# Fitting an antibody Fv to the Vsr repair protein

The site on Vsr, a DNA mismatch repair protein from Actinomycetes, posed a problem of mixed chemistry. A helix crowded with acidic and basic side chains lay beside more hydrophobic strands, and one antibody Fv had to accommodate both. Every structure and binding verdict here was computed, and none was measured.

Target sequence: MQANRSRDTKPELALRRAVHARGLRYRVATRPLPALRRTADLVFPRQKVAVFLDGCFWHGCPEHHTKAARNSEYWKAKVRRNRERDVDTTERLTGEGWVVIRFWEHEDPLAAALIVERAVKDRNASR

Starting Fv: VH: QVQLVQSGSEVKKPGASVKVSCKASGYIFPNDLISWVRQAPGQGLEWMGWIKPYNGDTKYGNNLQGRVTVTTDTSTATAYMEVRSLTSDDTAVYYCARSNMVNGVIVGFVWGQGTLVTVSS VL: DVVMTQSPLSLPVTLGQPASISCRSSQSLLNDDGIYLLNWFQQRPGQSPRRLIYKASSRASGVPDRFSGSGSGTTFTLKISRVEAEDVGIYYCMQTVQLRLTFGQGTKVEIK

Here is the predicted structure of the unmutated complex.
Amino acid sequence: MQANRSRDTKPELALRRAVHARGLRYRVATRPLPALRRTADLVFPRQKVAVFLDGCFWHGCPEHHTKAARNSEYWKAKVRRNRERDVDTTERLTGEGWVVIRFWEHEDPLAAALIVERAVKDRNASR
Amino acid sequence: QVQLVQSGSEVKKPGASVKVSCKASGYIFPNDLISWVRQAPGQGLEWMGWIKPYNGDTKYGNNLQGRVTVTTDTSTATAYMEVRSLTSDDTAVYYCARSNMVNGVIVGFVWGQGTLVTVSS
Amino acid sequence: DVVMTQSPLSLPVTLGQPASISCRSSQSLLNDDGIYLLNWFQQRPGQSPRRLIYKASSRASGVPDRFSGSGSGTTFTLKISRVEAEDVGIYYCMQTVQLRLTFGQGTKVEIK
Repeated sequence: MQANRSRDTKPELALRRAVHARGLRYRVATRPLPALRRTADLVFPRQKVAVFLDGCFWHGCPEHHTKAARNSEYWKAKVRRNRERDVDTTERLTGEGWVVIRFWEHEDPLAAALIVERAVKDRNASR
Repeated sequence: QVQLVQSGSEVKKPGASVKVSCKASGYIFPNDLISWVRQAPGQGLEWMGWIKPYNGDTKYGNNLQGRVTVTTDTSTATAYMEVRSLTSDDTAVYYCARSNMVNGVIVGFVWGQGTLVTVSS
Repeated sequence: DVVMTQSPLSLPVTLGQPASISCRSSQSLLNDDGIYLLNWFQQRPGQSPRRLIYKASSRASGVPDRFSGSGSGTTFTLKISRVEAEDVGIYYCMQTVQLRLTFGQGTKVEIK
């Protein structure tokens, strides 16, 4: 049942809390481009910054990706599709002028929040 | 709305060096790459190398290895490319380009305006 | 290094007619994730290049739908369904399957 949760995971809440603590306002689980069925974990619409928190299992993190004991081709194919979609999403958003920031779920949410803050502030200063 | 603004054109003598700057608007992020590509008059595009600004990793093209150095200054969001021991064959427009690396795949190409370097006696 | 070979190198075209440019690589451009890492760029006279196609067949943002890419393995094609005057320029394929990037020689598209 835990595999059915698509948002509000423990790492997602930690990242949101860290970013909020730095005084930033964001939208959660939102499509940066309304016509594209791709949601980002945090979105700053005015600054055009999109933040993705990639699950280590489903997105093939080098440190935590674990091969299934049964050598499942189904799970390998699913990870491959997720990685392909991550590439495509970054391409499409970047092409529309968005700053795309991706973190693994195992990364320190406090450090990640500093990177997000820098990106948002740089976009504000560029206006 | 990412922009890359390069330094102005330069005229150099053979044997000299040239250093071209490429300033990115905004913040340089961990999965960025800055590539350098040149184009001699009437010729095609030649990739020279890339650098990852965050950690300084580089990769260079085979034909230019040894004469080209790429660097970054992350505090100013600026990348640099230097060509040493110039000859007339180095006369070209030099472009920087920003891309991203996602899962080992290089994506997203935003090009600078180009910098003409003329090498003549 | 992966050698990228374009044909033709010069392509005179008639307005409103289709055009096709071929690119061949010295090795497969398929990566471990099943993605063909082949890009097409357009360089109009006096301008910086711009990306048209990525992943062999995906159109970049803002690129007209008259441009399409196809191919697999080592052979790829860029098609323009109906050539317009603004399509004059030089077209390049480029691979990113290896970290040492390489371009094709370019195909100059001109109006007859």

Numbering runs sequentially along each chain rather than following an antibody convention. Each mutant was built from and compared with the template, meaning the best design up to that point.

## 1. Heavy-chain Pro30Arg and Gly108Lys, light-chain Lys55Arg

The binder with heavy-chain Pro30Arg and Gly108Lys and light-chain Lys55Arg was a weaker predicted hit than the template and was set aside. Pro30 had rested against target Ile115, the Gly108 backbone had hydrogen-bonded to target Glu91, and Lys55 had formed a salt bridge with target Asp88. The mutant could not be placed reliably. Long, charged side chains may have disturbed the proline and glycine positions, but no mutation could be singled out.

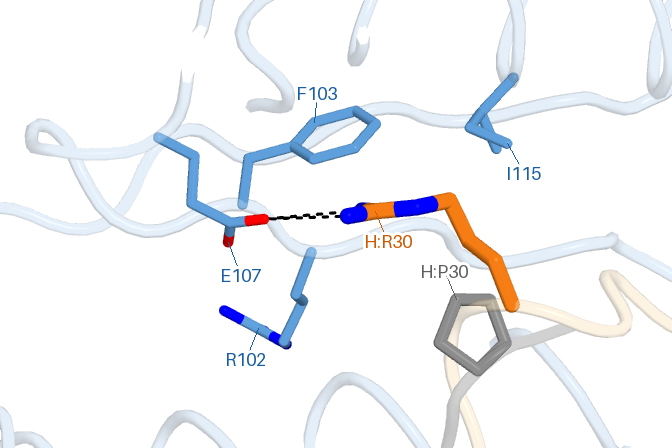
Heavy-chain Pro30Arg is shown with target Arg102, Phe103, Glu107 and Ile115, with the old side chain gray, the new one orange and target residues blue. Each close-up shows one of several predicted models, with close polar atoms joined by dashes; the description keeps to bonds found in a majority of the models.

## 2. Heavy-chain Asn103Phe

With heavy-chain Asn103Phe, predicted binding went up. In CDR-H3, the asparagine had touched target Arg83 and hydrogen-bonded to it through its own backbone. Phenylalanine lost that bond but lay against target His59, Arg83, Asp86 and Trp104. The ring probably filled a partly aromatic recess that asparagine was too small to occupy. Light-chain Asp33 also gained contact with target Arg80, and this mutant became the template.

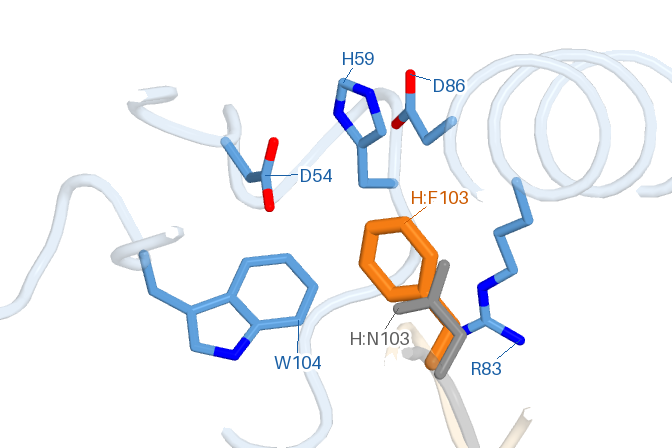
Heavy-chain Asn103Phe is shown with target Asp54, His59, Arg83, Asp86 and Trp104.

## 3. Heavy-chain Phe109Met

Heavy-chain Phe109Met severely compromised predicted affinity and was not kept. Phe109, in CDR-H3, had made no lasting contact with the target, yet the mutant had no dependable binding mode. The contacts did not explain this. Any role for the ring was presumably indirect and may have depended on the surrounding sequence.

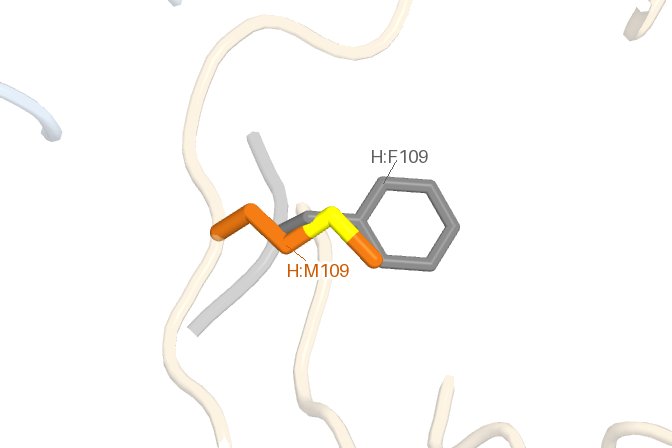
Heavy-chain Phe109Met is laid onto the earlier design's pose, with no target residue close enough to be drawn.

## 4. Light-chain Ile35Met

Light-chain Ile35Met pushed predicted binding upward. The CDR-L1 isoleucine had touched target Glu84, and methionine kept that contact while also reaching target Val87. Its longer, unbranched side chain plausibly found a nonpolar foothold among the helix's charges. The mutation was carried forward.

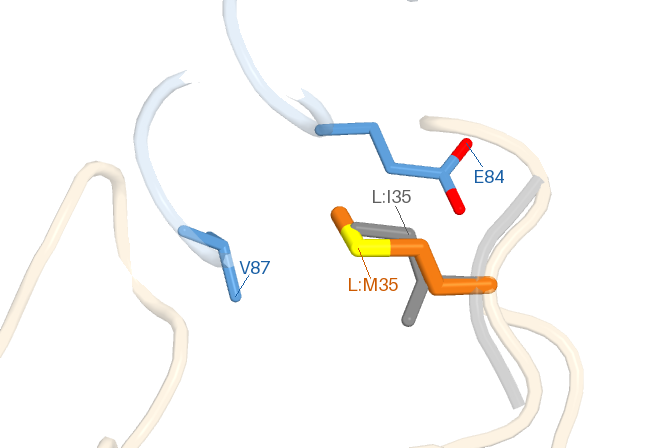
Light-chain Ile35Met is shown with target Glu84 and Val87.

## 5. Heavy-chain Pro30Val and Val107Asn, light-chain Asp33Tyr

Compared with the template, the binder carrying heavy-chain Pro30Val and Val107Asn and light-chain Asp33Tyr showed a large loss of predicted affinity. Pro30 had contacted target Ile115, and Val107 had covered target Val87, Thr90 and Glu91. Asp33 had lain against target Arg80 and formed a salt bridge with Arg83. No trustworthy complex emerged. Lost loop rigidity, a polar group on a nonpolar contact or the missing negative charge could each have contributed. The template stood.

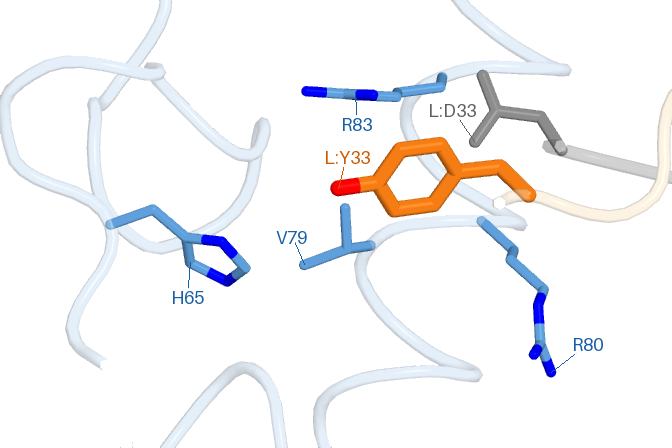
Light-chain Asp33Tyr is shown with target His65, Val79, Arg80 and Arg83.

## 6. Heavy-chain Phe103Leu and Gly108Ser, light-chain Asp33Met

Heavy-chain Phe103Leu and Gly108Ser with light-chain Asp33Met made the predicted hold on the target much looser, and the mutant was dropped. It removed the ring beside target His59 and Trp104, altered the glycine bonded to target Glu91, and eliminated the charge paired with target Arg83. Its placement was too uncertain to read new contacts. Both mutants lacking Asp33 had now fared badly, as had both lacking Gly108, though neither position was tested alone.

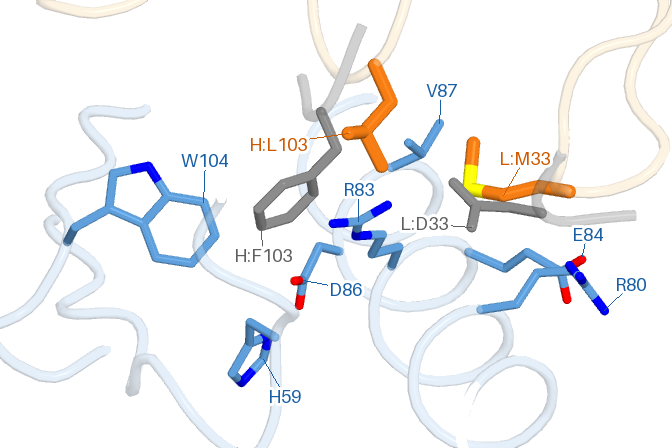
Heavy-chain Phe103Leu and light-chain Asp33Met are shown with target His59, Arg80, Arg83, Glu84, Asp86, Val87 and Trp104.

## 7. Light-chain Tyr36Ile

The binder with light-chain Tyr36Ile was predicted to be a hit comparable to the template. Although this CDR-L1 position adjoined Met35, neither tyrosine nor isoleucine engaged the target consistently, which probably explained the tolerance. Tyrosine stayed.

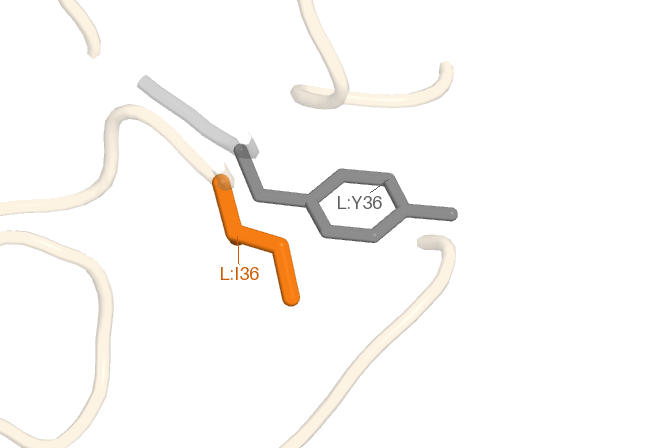
Light-chain Tyr36Ile is shown, with no target residue close enough to be drawn.

## 8. Heavy-chain Phe29Thr

With heavy-chain Phe29Thr, predicted binding rose. The CDR-H1 phenylalanine had contacted target Val99 and Ala119, whereas threonine sat against the target's strand residue Ile101. Heavy-chain Tyr54 also reached target Ile115, and light-chain Tyr54 regained a hydrogen bond to target Asp88 that the starting design had made. The smaller side chain may have let the Fv settle more favorably. This mutant became the template.

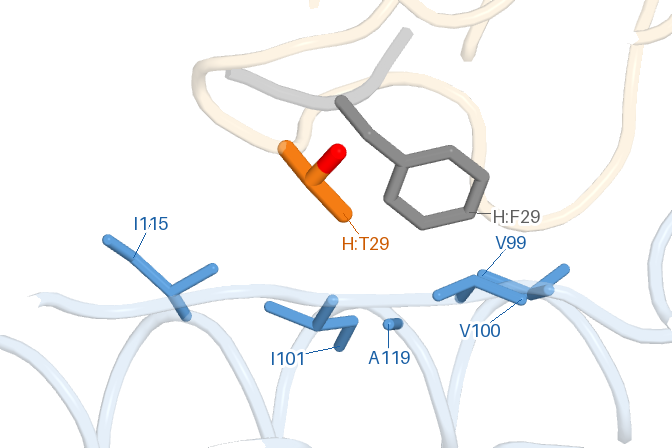
Heavy-chain Phe29Thr is shown with target Val99, Val100, Ile101, Ile115 and Ala119.

## 9. Heavy-chain Asn100Leu

Heavy-chain Asn100Leu left predicted affinity essentially unaltered. The CDR-H3 asparagine had touched target Thr90 and hydrogen-bonded to the backbone of target Val100. Leucine could not make that bond and only grazed target Thr90, Thr94 and Val100, while heavy-chain Ser25 gained contact with target Asp122. The bond was apparently dispensable, but leucine offered no advantage and was not adopted.

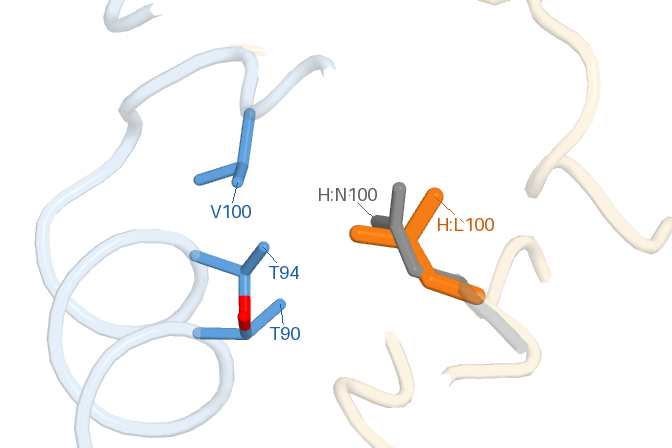
Heavy-chain Asn100Leu is shown with target Thr90, Thr94 and Val100.

## 10. Light-chain Tyr54His

Light-chain Tyr54His moved predicted binding in neither direction. Like the framework tyrosine, histidine lay against target Glu91, but the shorter residue lost the hydrogen bond to target Asp88. Light-chain Lys55 also lost its salt bridges to target Glu84 and Asp88, and light-chain Asp32 its bond to target Arg80. Light-chain Ser61 gained a bond to the target's Gly95 backbone. The lost polar contacts may have been worth little because water competes for such groups. The template was retained.

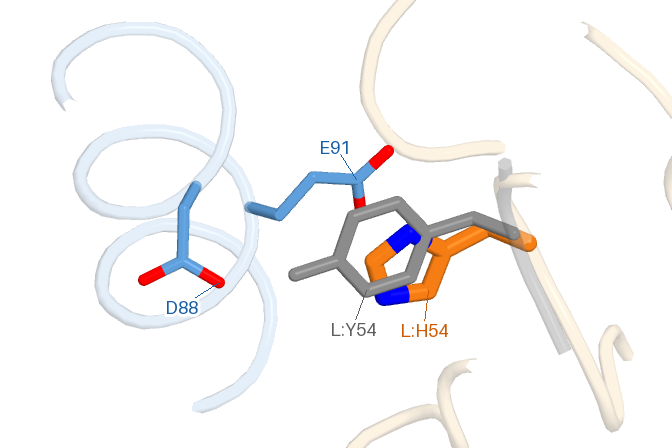
Light-chain Tyr54His is shown with target Asp88 and Glu91.

## 11. Heavy-chain Val110Thr

Relative to the template, the binder carrying heavy-chain Val110Thr showed no clear change in predicted affinity. The two side chains are similar in shape, and neither made persistent target contact from the end of CDR-H3, so the added hydroxyl seemingly had no partner there. Valine was kept.

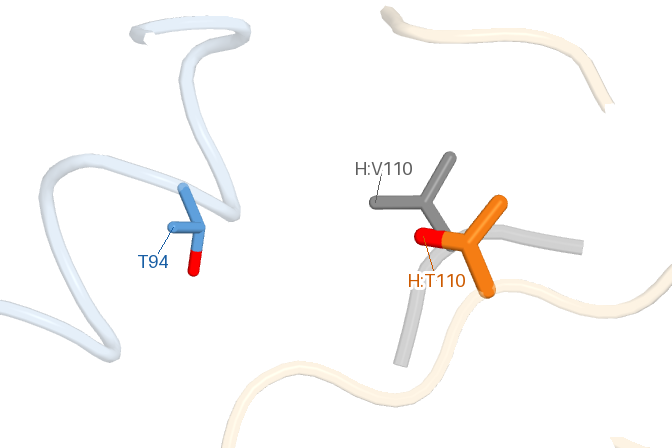
Heavy-chain Val110Thr is shown with target Thr94.

## 12. Heavy-chain Asn31Gln and Asn100Leu, light-chain Arg100Pro

Heavy-chain Asn31Gln and Asn100Leu with light-chain Arg100Pro made the predicted hold neither tighter nor looser. Asn31, in CDR-H1, had only brushed target Arg102, whereas the longer glutamine lay against it and hydrogen-bonded to its backbone. Leu100 touched target Thr94 and Val100 but again forfeited the asparagine's backbone bond. Light-chain position 100 stayed clear of the target. One bond may simply have replaced another, and the template stood.

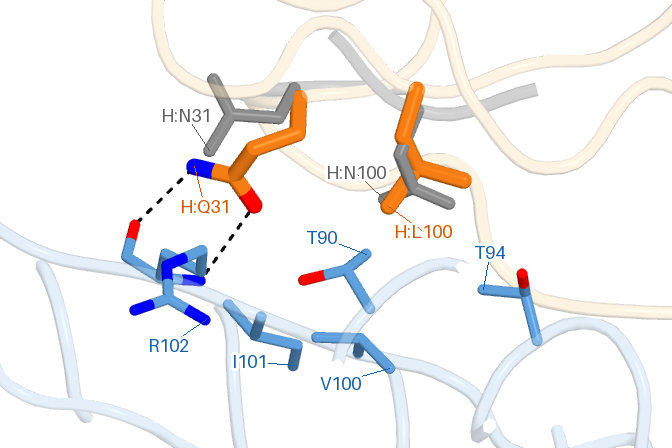
Heavy-chain Asn100Leu and Asn31Gln are shown with target Thr90, Thr94, Val100, Ile101 and Arg102.

## 13. Heavy-chain Ile28Gln, Tyr54Ala and Val102Ile

The binder with heavy-chain Ile28Gln, Tyr54Ala and Val102Ile was a comparable predicted hit and did not displace the template. Gln28 skimmed target Asp122, where isoleucine had made no regular contact, and Ala54 gave up the CDR-H2 tyrosine's contact with target Ile115. Ile102 kept valine's contacts with target Val87, Thr90 and Arg102 but not Asp86. Unless these effects cancelled, the tyrosine contributed little and either branched side chain suited position 102.

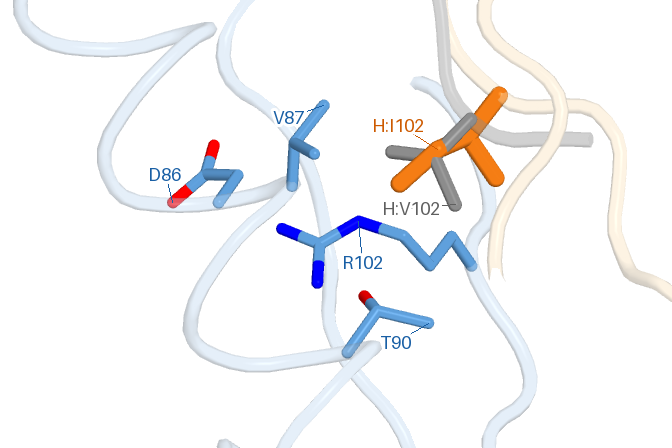
Heavy-chain Val102Ile is shown with target Asp86, Val87, Thr90 and Arg102.

## 14. Heavy-chain Asn31Gln, Ile34Val and Phe109Met

With heavy-chain Asn31Gln, Ile34Val and Phe109Met, predicted binding went up, and all three were kept. Gln31 again turned a glancing contact with target Arg102 into close packing and a backbone hydrogen bond. Positions 34 and 109 remained off the interface. Heavy-chain Gly26, Tyr27 and Pro30 gained contacts with target Arg118, Val99 and Phe103, respectively, while light-chain Ser61 lost its bond to target Glu96.

CDR-H1 appeared to have seated more fully, but no single mutation could take the credit. Asn31Gln had belonged to a neutral mutant, and Phe109Met alone had been very damaging on an earlier template, so context evidently mattered.

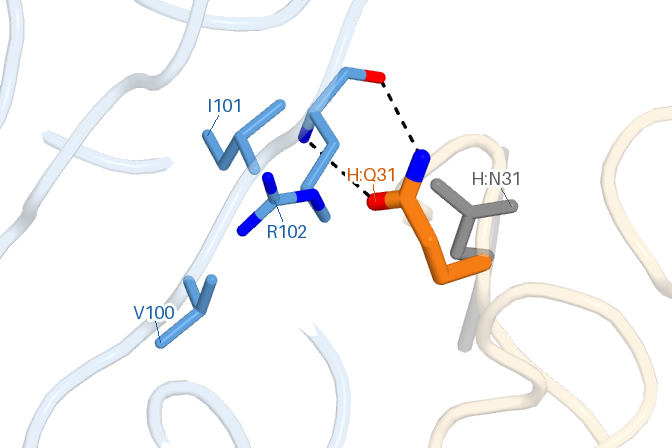
Heavy-chain Asn31Gln is shown with target Val100, Ile101 and Arg102.

## The resulting design

The last mutant was the best overall, with a confidently modelled interface and far better predicted binding than the start. It carried heavy-chain Phe29Thr, Asn31Gln, Ile34Val, Asn103Phe and Phe109Met, plus light-chain Ile35Met.

Final Fv: VH: QVQLVQSGSEVKKPGASVKVSCKASGYITPQDLVSWVRQAPGQGLEWMGWIKPYNGDTKYGNNLQGRVTVTTDTSTATAYMEVRSLTSDDTAVYYCARSNMVFGVIVGMVWGQGTLVTVSS VL: DVVMTQSPLSLPVTLGQPASISCRSSQSLLNDDGMYLLNWFQQRPGQSPRRLIYKASSRASGVPDRFSGSGSGTTFTLKISRVEAEDVGIYYCMQTVQLRLTFGQGTKVEIK

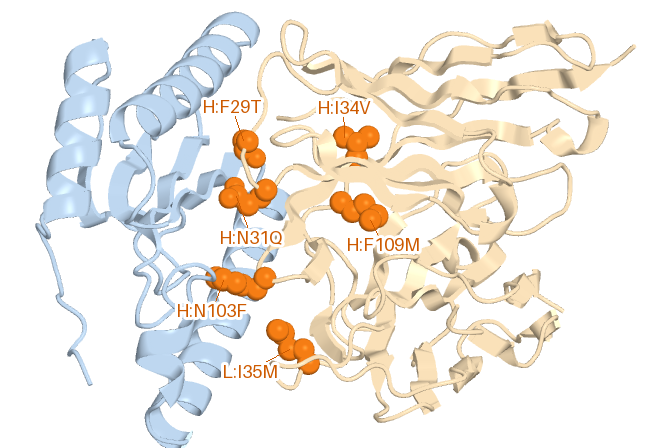
The whole final complex is shown with the target pale blue, the binder pale orange and side chains that differ from the start as orange spheres.

## What the predictions favored

The predictions favored an aromatic ring at heavy-chain 103, against target His59 and Trp104, flanked by small hydrophobic residues at 102, 105 and 107 over the target helix around Val87 and Thr90. They preferred methionine at light-chain 35 beside target Glu84, although its Val87 contact did not persist in the final model. On the strand side, they favored compact threonine over phenylalanine at heavy-chain 29, near target Ile101. Less certainly, they supported glutamine at heavy-chain 31 to reach the target's Arg102 backbone.

Light-chain Asp33 opposite target Arg83 looked worth preserving, as did heavy-chain Pro30, Val107 and Gly108, though that evidence came only from combined mutations. Target Glu91 remained paired with light-chain Arg51, which was never varied, while the polar contacts to target Asp88 seemed more expendable. The predictions argued against removing the acidic partner of Arg83, enlarging the proline and glycine positions, or assuming that a noncontacting residue such as heavy-chain 109 could safely be changed alone.